# Stepwise replacements in a nanobody against a thioredoxin-like protein

The target is a thioredoxin-like fold domain-containing protein from Erysipelotrichales.

Target sequence: MKKLFILILSVFMLMGCSSKTETISLKKPVTIAFYSIADCGECKAFKKNAIPYFKKVFGKQVTIKMYDMDATSTKTHYDTAINRLADFDQEYYGMGPFIDIEGYFSYLGYRAGDEEAIAKDIHNAQYDKKLTSTLEGHRFSYKS

Starting nanobody, numbered sequentially along the chain: EVQLVESGGGLVQAGGSLRLSCVASGIDISKRRIAWYRQPPGNERDWVATIVSDSTVYADSVKGRFTVSRDNAKNTLYLQMNSLEPEDTATYYCWDWNHKIWGQGTLVTVSS

Folding the sequences together gives this model.
């Protein structure tokens, strides 16, 4: 398979196309709640890079909820989300982007490329595998 | 270009008061997530307080003594420090979470 795929890809690369089968099958659908703040470079990068990536790799199994941290209606959703977290210090309150993987865990902050580790964490959580260490400093567990 | 400039530090006796200013340029401070941090001599920076739109949050060590406020017309954040203790001696910084920018700091010395 890999050798045959590489040979096929070489011919296909002469035609300017390569395989991009990067889909990730989940045991059940996942909702990603994204809490954005205004004038936020990381929030813009998440919208540009991470959201399209999650839609590509998870397909119909992912739902993206978008919240504006400055909207009054967001406060109840945000406060509920952070109340689920085991180690969320007051220092982090209102900081963004805040990314809640509903039913699993949350992240504070985003850098381009983080979406690959996030997708792996979602998959691994559903398949009872270890989460990545890449984002450990930015990831928050739910209360037991 | 975003800049944050702290001022108002100085020498004060224990039990005294001081007001620090953080003047912002290149951003509109009115809805930004701005925090005060402090670095005691020879130690790491500690979080002091944060102002978010309609919320203010304080570290336990300063609750009831320190107050954060904003003057949007002057694009300035304030830290009012009351009932100062020697343990409050530090260089005080403001921090803009959105742009990951620190000010230069202002030194507060509280003598016993």
């Amino acid at each position: 398979m890999k050798k045959l795929f590489i040979l096929i890809l070489s011919v296909f690369m002469l035609m300017g196309c390569s395989s991009k089968t990067e889909t990730i099958s989940l045991k059940k659908p996942v909702t990603i709640a994204f809490y954005s703040i205004a004038d936020c470079g990381e929030c813009k990068a998440f919208k540009k890079n991470a959201i399209p990536y999650f839609k590509k790799v998870f397909g119909k199994q992912v739902t993206i909820k978008m919240y504006d941290m400055d909207a009054t209606s967001t406060k109840t959703h945000y406060d509920t989300a952070i109340n689920r977290l085991a180690d969320f210090d007051q220092e982090y309150y209102g900081m963004g982007p805040f990314i809640d993987i509903e039913g699993y865990f949350s992240y504070l902050g985003y850098r381009a490329g983080d979406e690959e580790a996030i997708a792996k964490d979602i998959h691994n959580a559903q398949y009872d595998k270890k989460l990545t260490s890449t984002l450990e400093g930015h990831r928050f567990s739910y209360k037991s | 270009e975003v800049q944050l400039v702290e001022s108002g530090g100085g020498l004060v006796q224990a039990g005294g008061s001081l007001r620090l200013s953080c003047v912002a340029s290149g951003i509109d401070i009115s809805k930004r997530r701005i925090a005060w941090y402090r670095q005691p001599p020879g130690n790491e920076r500690d979080w002091v307080a944060t102002i978010v739109s309609d919320s203010t949050v304080y570290a336990d060590s300063v609750k009831g003594r320190f107050t954060v406020s904003r003057d949007n017309a002057k694009n300035t954040l304030y830290l009012q420090m009351n009932s100062l203790e020697p343990e409050d001696t530090a260089t005080y910084y403001c921090w803009d979470w959105n742009h990951k920018i620190w000010g230069q700091g202002t030194l507060v010395t509280v003598s016993s």

Nothing here has been made or tested, and all structures and binding effects are computed predictions.

## Step 1: p.Tyr58Trp

Computationally, the binder carrying p.Tyr58Trp binds less well than the starting design, our first incumbent. In CDR2, Tyr58 only grazes target Gln90. With the larger tryptophan, the binder cannot be placed reliably on the target, and so slight an original contact does not explain why.

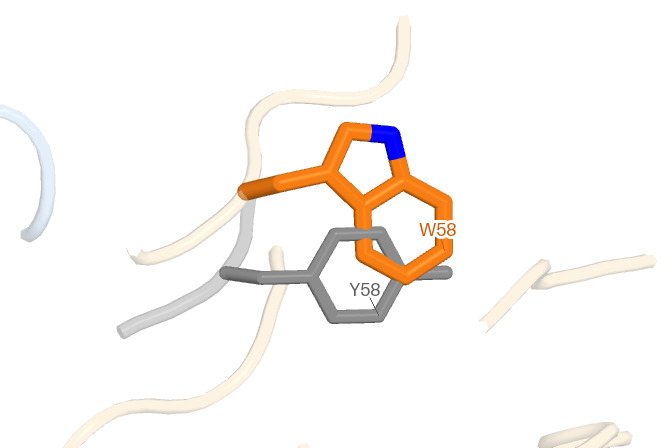
Close-up of p.Tyr58Trp, with the old side chain gray and the new one orange; target residues, blue in close-ups, are too distant to appear here. The close-ups each come from a single predicted structure, whose polar contacts are dashed; the discussion ignores those that don't recur across predictions.

## Step 2: p.Arg32Val

Relative to the incumbent, p.Arg32Val seems to leave predicted complex formation about the same. In CDR1, Arg32 lies against target Asp39 and forms a salt bridge with it, whereas valine finds no steady partner. Binder Trp97 also loses its hydrogen bond to the backbone of target Gly96. The salt bridge appears dispensable, but without a gain, Arg32 stays.

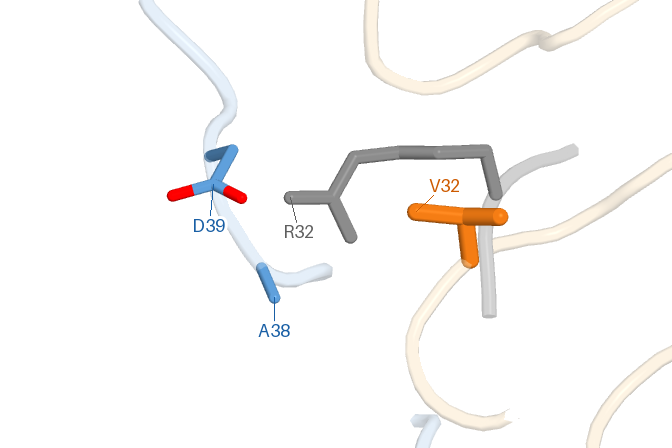
The p.Arg32Val replacement beside target Ala38 and Asp39.

## Step 3: p.Arg33Lys and p.Trp97Leu

Judged against the incumbent, the variant with p.Arg33Lys and p.Trp97Leu has a far looser predicted hold. In CDR1, Arg33 touches target Ile37, Gly94 and Met95, pairs with Asp70 and hydrogen-bonds to the Gly94 backbone. In CDR3, Trp97 rests on target Met95 and bonds to the Gly96 backbone.

The variant has no dependable binding geometry and is dropped. Lysine keeps the charge but lacks arginine's flat, branched head, and leucine's side chain cannot donate a hydrogen bond, so either could be responsible.

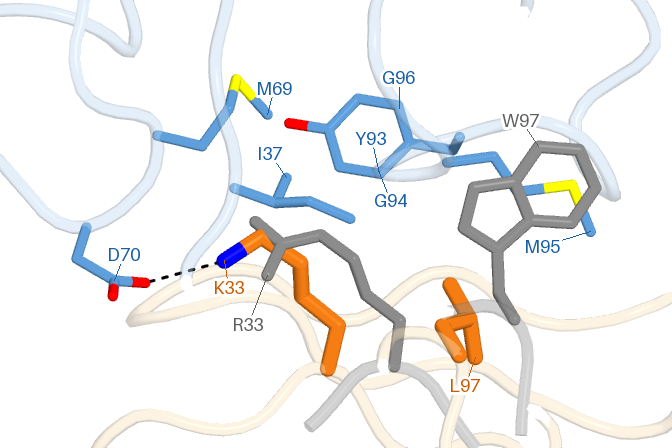
The p.Arg33Lys and p.Trp97Leu replacements among target Ile37, Asp70, Gly94, Met95 and Gly96.

## Step 4: p.Thr50Tyr

Against the incumbent, the p.Thr50Tyr variant loses heavily on predicted affinity. Thr50 in CDR2 lightly brushes target Glu91, Tyr93 and Met95. Tyrosine gives no convincing complex, perhaps because its ring needs more room than this spot offers. Thr50 stays.

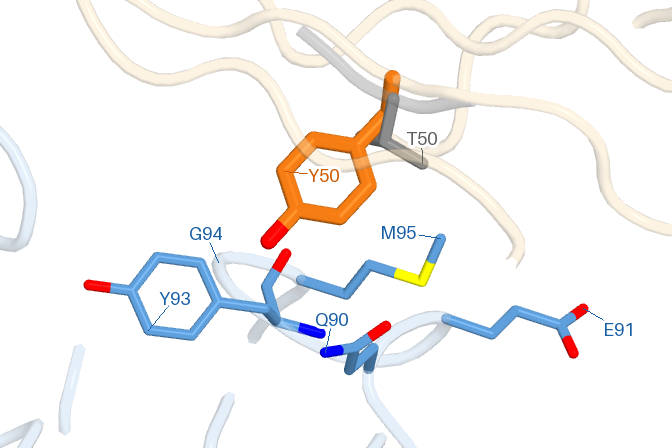
The p.Thr50Tyr variant laid onto the incumbent's pose, near target Glu91, Tyr93 and Met95.

## Step 5: p.Thr50Ile, p.Val57Gln and p.Tyr58Ser

Computationally, the binder carrying p.Thr50Ile, p.Val57Gln and p.Tyr58Ser binds much less favorably than the incumbent. Of these CDR2 residues, Val57 leans on target Tyr93, while Thr50 and Tyr58 make only glancing contacts. The variant's placement is uncertain and the loss cannot be assigned to one replacement. None is kept.

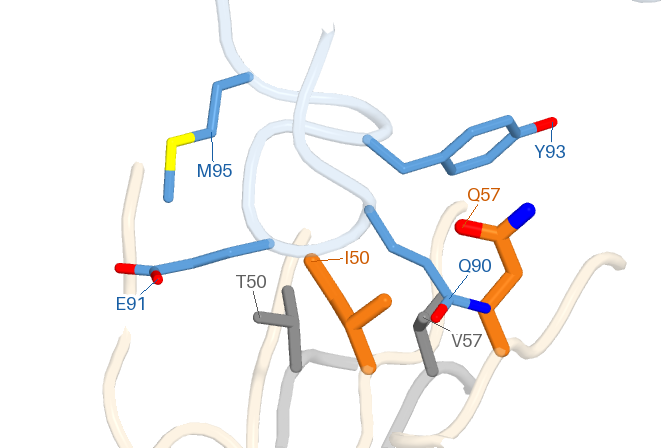
The p.Val57Gln and p.Thr50Ile replacements with target Gln90, Glu91, Tyr93 and Met95.

## Step 6: p.Val57Asn

Relative to the incumbent, p.Val57Asn is predicted to disfavor complex formation. Valine offers target Tyr93 a nonpolar surface, and a polar amide probably suits that ring less well, although the complex is too uncertain to show new contacts. The incumbent stands.

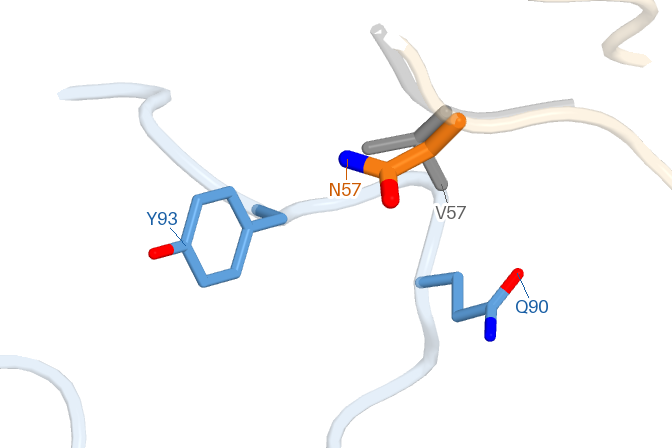
The p.Val57Asn replacement beside target Gln90 and Tyr93.

## Step 7: p.Lys31His and p.Thr50Gln

Judged against the incumbent, the variant with p.Lys31His and p.Thr50Gln has a much looser modelled hold. Lys31 in CDR1 only skims target Asp70, and Thr50 is similarly light in its contacts. No reliable arrangement emerges, and both replacements are discarded. Crowding at binder position 50 is plausible again, though His31 may contribute.

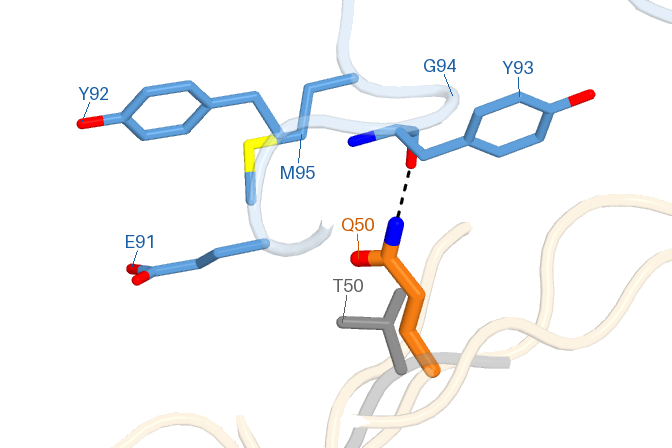
The p.Thr50Gln replacement facing the target stretch from Glu91 to Met95.

## Step 8: p.Val57Arg

Against the incumbent, the p.Val57Arg variant loses on computed affinity and is set aside. Valine's contact with target Tyr93 gives way to an ill-defined complex. Together with the asparagine result, this suggests that binder position 57 prefers a nonpolar side chain.

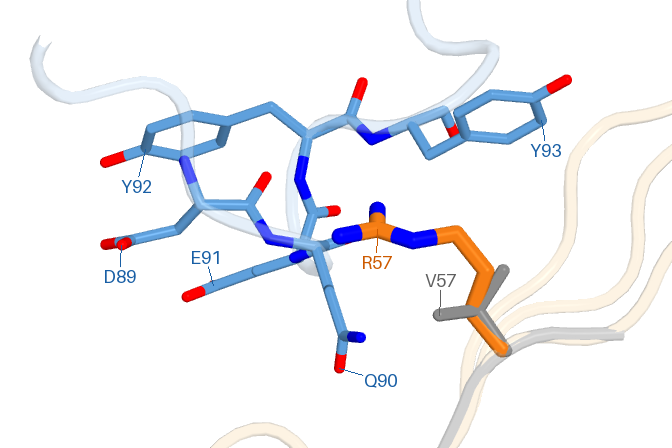
The p.Val57Arg variant laid onto the incumbent's pose, beside target Asp89 through Tyr93.

## Step 9: p.Thr50Arg

Computationally, the binder carrying p.Thr50Arg binds far less favorably than the incumbent. Threonine sits near target Glu91, a possible charge partner for arginine, yet the variant finds no trustworthy fit. As with tyrosine, size is the likely problem, and threonine remains.

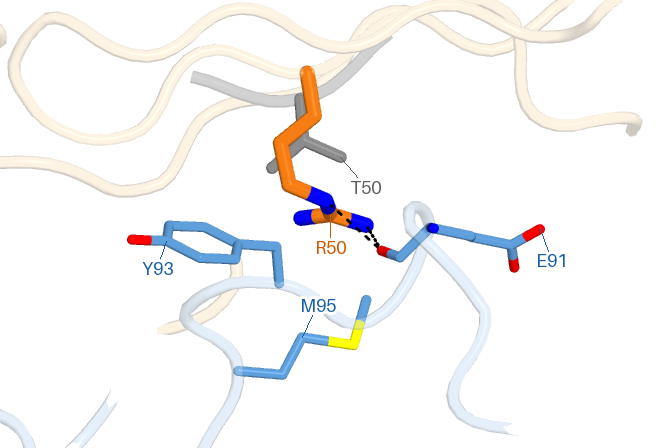
The p.Thr50Arg replacement near target Glu91, Tyr93 and Met95.

## Step 10: p.Asp28Thr, p.Ile29Leu and p.Val57Tyr

Relative to the incumbent, combining p.Asp28Thr, p.Ile29Leu and p.Val57Tyr strongly disfavors predicted complex formation. Asp28 and Ile29 in CDR1 have no lasting target contact, while Val57 meets target Tyr93. The variant cannot be positioned with confidence and is dropped. The CDR1 changes could alter the loop's shape, so the loss need not come from the tyrosine.

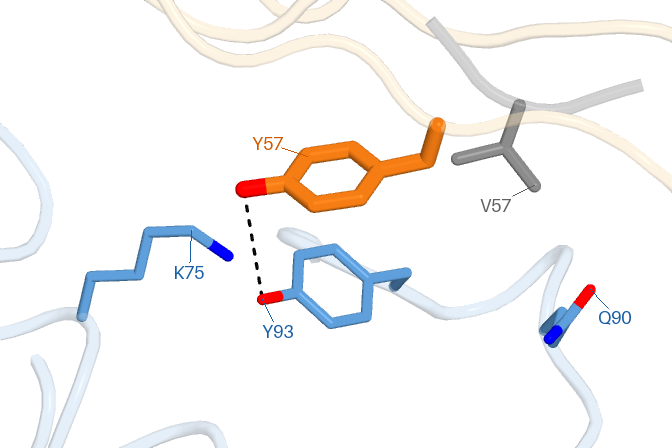
The p.Val57Tyr replacement with target Lys75, Gln90 and Tyr93.

## Step 11: p.Val57Phe and p.Trp97Met

Judged against the incumbent, the variant with p.Val57Phe and p.Trp97Met has a firmer predicted hold. Phe57 keeps the contact with target Tyr93 and extends to Gln90, as a broader nonpolar surface might. Met97 still lies against target Met95 but gives up tryptophan's bond to the Gly96 backbone.

Elsewhere, binder Arg33 gains a hydrogen bond to the backbone of target Met69, and binder Trp95 settles against target Met95. A flexible methionine may let its neighbors seat better, but neither replacement is tested alone. This variant becomes the incumbent.

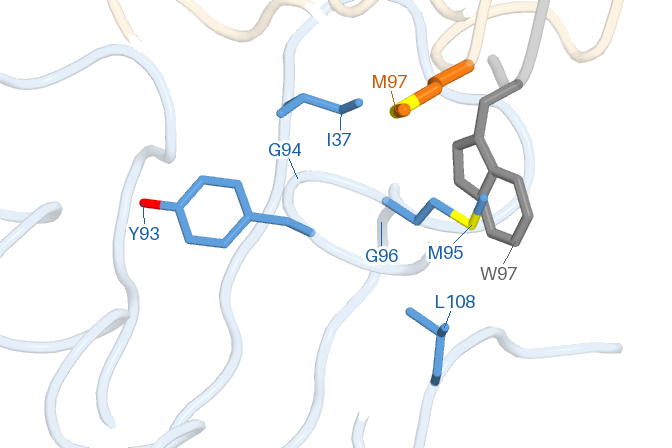
The p.Trp97Met replacement among target Ile37, Tyr93 through Gly96, and Leu108.

## Step 12: p.Met97Leu, p.Asn98Tyr and p.Lys100Tyr

Against the incumbent, the CDR3 variant with p.Met97Leu, p.Asn98Tyr and p.Lys100Tyr loses on predicted affinity. Leu97 still meets target Met95. Tyr98 stays against target Ile37 but trades asparagine's hydrogen bond to the Ala38 backbone for one to Asp70. Tyr100 exchanges a salt bridge to target Glu42 for faint contacts with Cys40, Glu42 and Gly96. Binder Arg33 also loses its packing against target Ile37. Any of these could matter, and the incumbent stays.

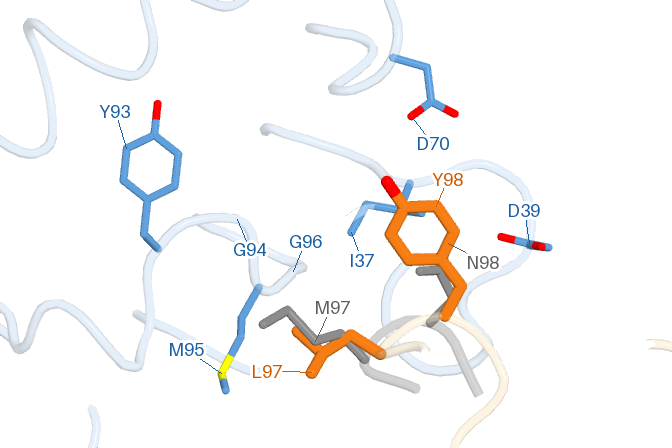
The p.Asn98Tyr and p.Met97Leu replacements near target Ile37, Asp39, Asp70 and Met95.

## Step 13: p.Ser55Asn, p.Phe57Val and p.Met97Trp

Computationally, the binder carrying p.Ser55Asn, p.Phe57Val and p.Met97Trp binds much less well than the incumbent. It undoes step 11 and alters Ser55, a CDR2 residue that just reaches target Lys75. No credible complex results. The reversions probably explain part of the loss, and Asn55 may add to it. Phe57 and Met97 are retained, along with Ser55.

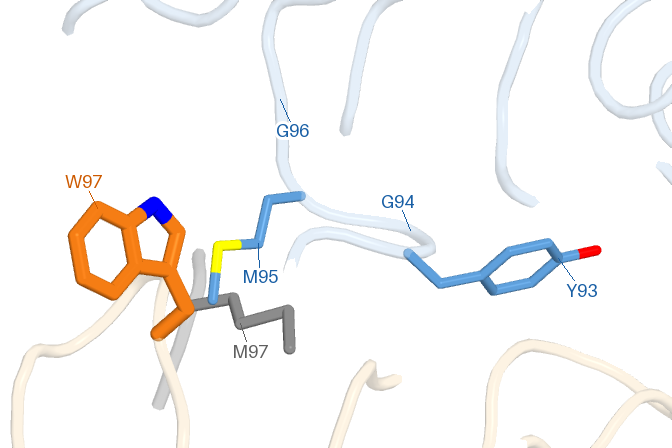
The p.Met97Trp replacement beside target Tyr93 through Gly96.

## Step 14: p.Met97Leu

Relative to the incumbent, p.Met97Leu alone is predicted to disfavor complex formation. Both side chains rest against target Met95, so the contacts do not explain the difference. Branched leucine may adapt less easily than methionine, which stays.

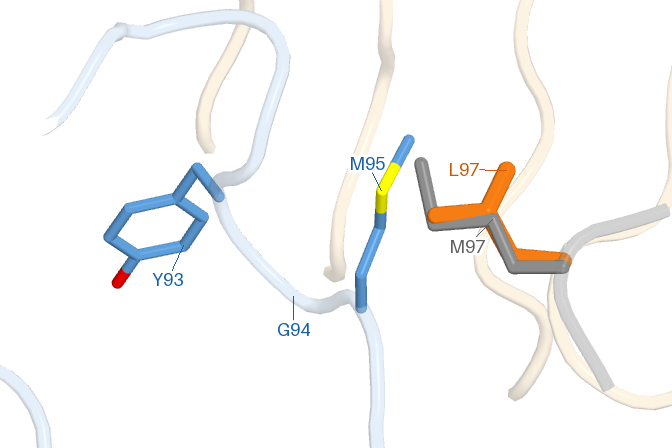
The p.Met97Leu replacement with target Tyr93, Gly94 and Met95.

## Step 15: p.Tyr58Arg and p.Trp95Lys

Judged against the incumbent, the variant with p.Tyr58Arg and p.Trp95Lys has a far looser computed hold. Tyr58 is marginal to target Gln90, whereas Trp95 in CDR3 presses against target Met95. With positive charges replacing both aromatics, the binder has no well-defined position. Losing the nonpolar contact is a plausible cause, though it is not isolated. Neither replacement is kept.

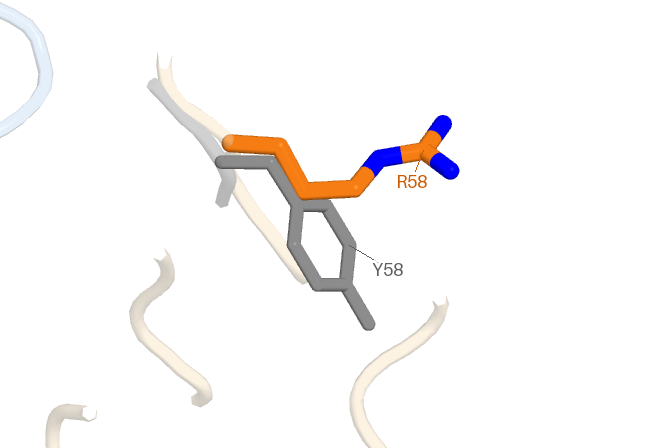
The p.Tyr58Arg replacement, with no target residue near enough to be drawn.

## Step 16: p.Arg33Thr

Against the incumbent, the p.Arg33Thr variant loses by a wide margin on predicted affinity. Arg33 now lies against target Ile37, Met69 and Gly94, bonds to the Met69 and Gly94 backbones, and forms a salt bridge with Asp70. Threonine, probably too short to span these partners, yields no reliable complex and is rejected.

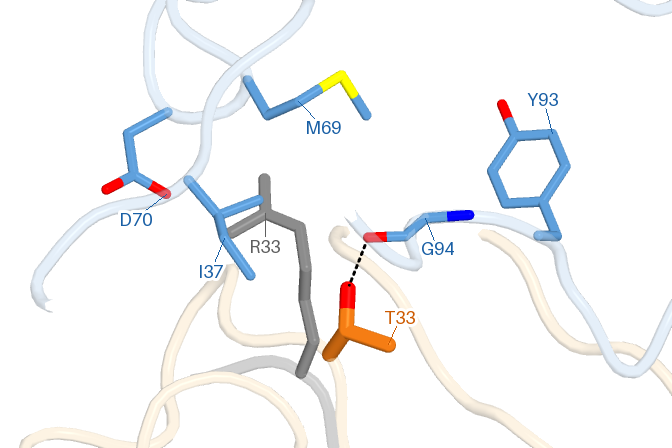
The p.Arg33Thr replacement among target Ile37, Met69, Asp70, Tyr93 and Gly94.

## Step 17: p.Arg33His

Computationally, the binder carrying p.Arg33His binds more favorably than the incumbent. Histidine preserves the packing with target Ile37, Met69 and Gly94 and the bond to the Gly94 backbone. A hydrogen bond to Asp70 replaces the salt bridge, and the Met69 backbone bond disappears. Binder Met97 also gains contact with target Gly94. A compact ring that can both pack and hydrogen-bond apparently serves better here than the salt bridge. His33 joins the incumbent.

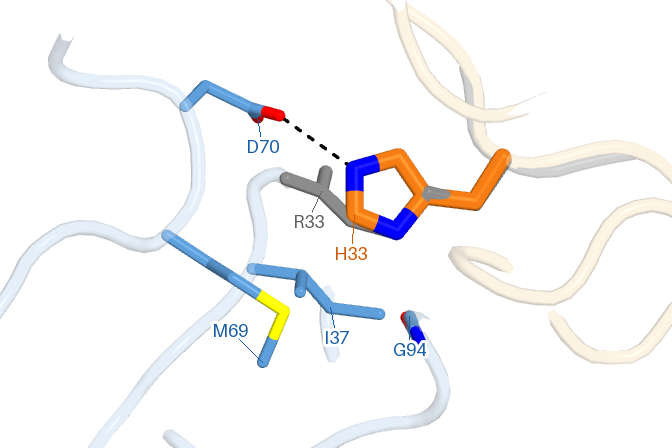
The p.Arg33His replacement among target Ile37, Met69, Asp70 and Gly94.

## Step 18: p.Met97Lys, p.His99Lys and p.Lys100His

Against the incumbent, the variant with p.Met97Lys, p.His99Lys and p.Lys100His wins on predicted affinity. Lys97 keeps the contact with target Met95 and adds hydrogen bonds to the Glu91 and Tyr93 backbones. It is unbranched like methionine, but ends in an amine suited to carbonyl oxygens. Lys99 touches target Asp39 as histidine does and adds a salt bridge. His100 loses the bridge to target Glu42 and has no steady partner, while binder His33 now also packs against target Asp70. The replacements share the credit and are all carried forward.

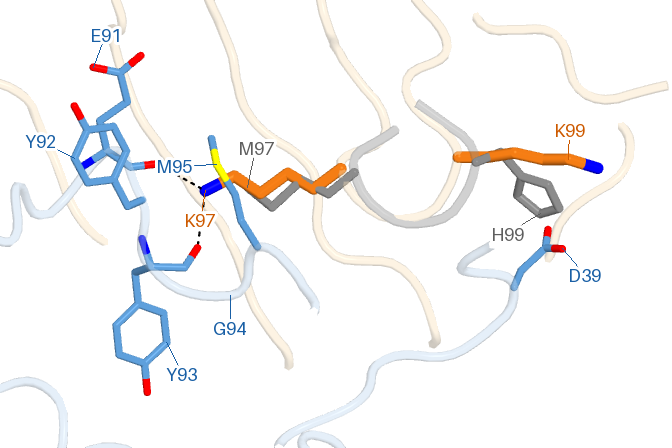
The p.Met97Lys and p.His99Lys replacements with target Asp39 and Glu91 through Met95.

## The resulting design

The best design overall comes from step 18 and is predicted to bind far better than the start. It carries p.Arg33His, p.Val57Phe, p.Trp97Lys, p.His99Lys and p.Lys100His.

Final sequence: EVQLVESGGGLVQAGGSLRLSCVASGIDISKRHIAWYRQPPGNERDWVATIVSDSTFYADSVKGRFTVSRDNAKNTLYLQMNSLEPEDTATYYCWDKNKHIWGQGTLVTVSS

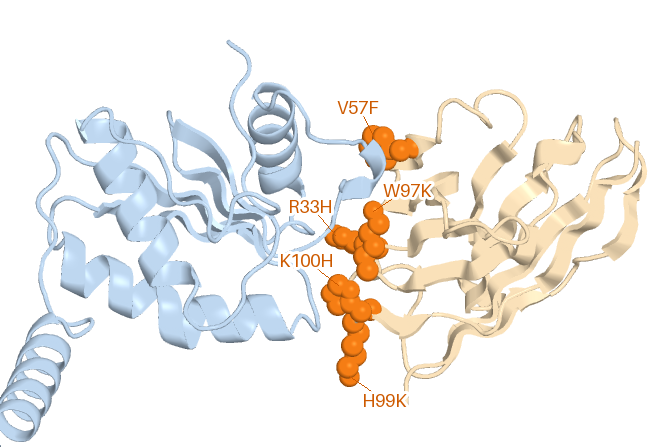
The whole final complex, with the target pale blue, the binder pale orange and side chains that differ from the start as orange spheres.

## What this target wants from a binder

The predictions favor histidine at binder position 33, packing against target Ile37 and Met69 while hydrogen-bonding to Asp70 and the Gly94 backbone. On the evidence of combined replacements, they also favor a nonpolar ring at 57 against target Gln90 and Tyr93, an unbranched hydrogen-bond donor at 97 reaching the target's Glu91 and Tyr93 backbones, and a positive charge at 99 beside target Asp39.

Unchanged binder residues complete the modelled interface. Framework Tyr37 and Trp47 meet target Glu91, Val52 meets target Tyr93, Trp95 meets target Met95, and Asn98 bonds to the backbone of target Ala38. The salt bridges from binder positions 32 and 100 appear expendable.

The predictions discourage bulky side chains at binder position 50, threonine at 33, polar or charged residues at 57, tryptophan at 58 and leucine at 97. As Thr50 and Tyr58 suggest, a residue with little target contact is not necessarily free to change.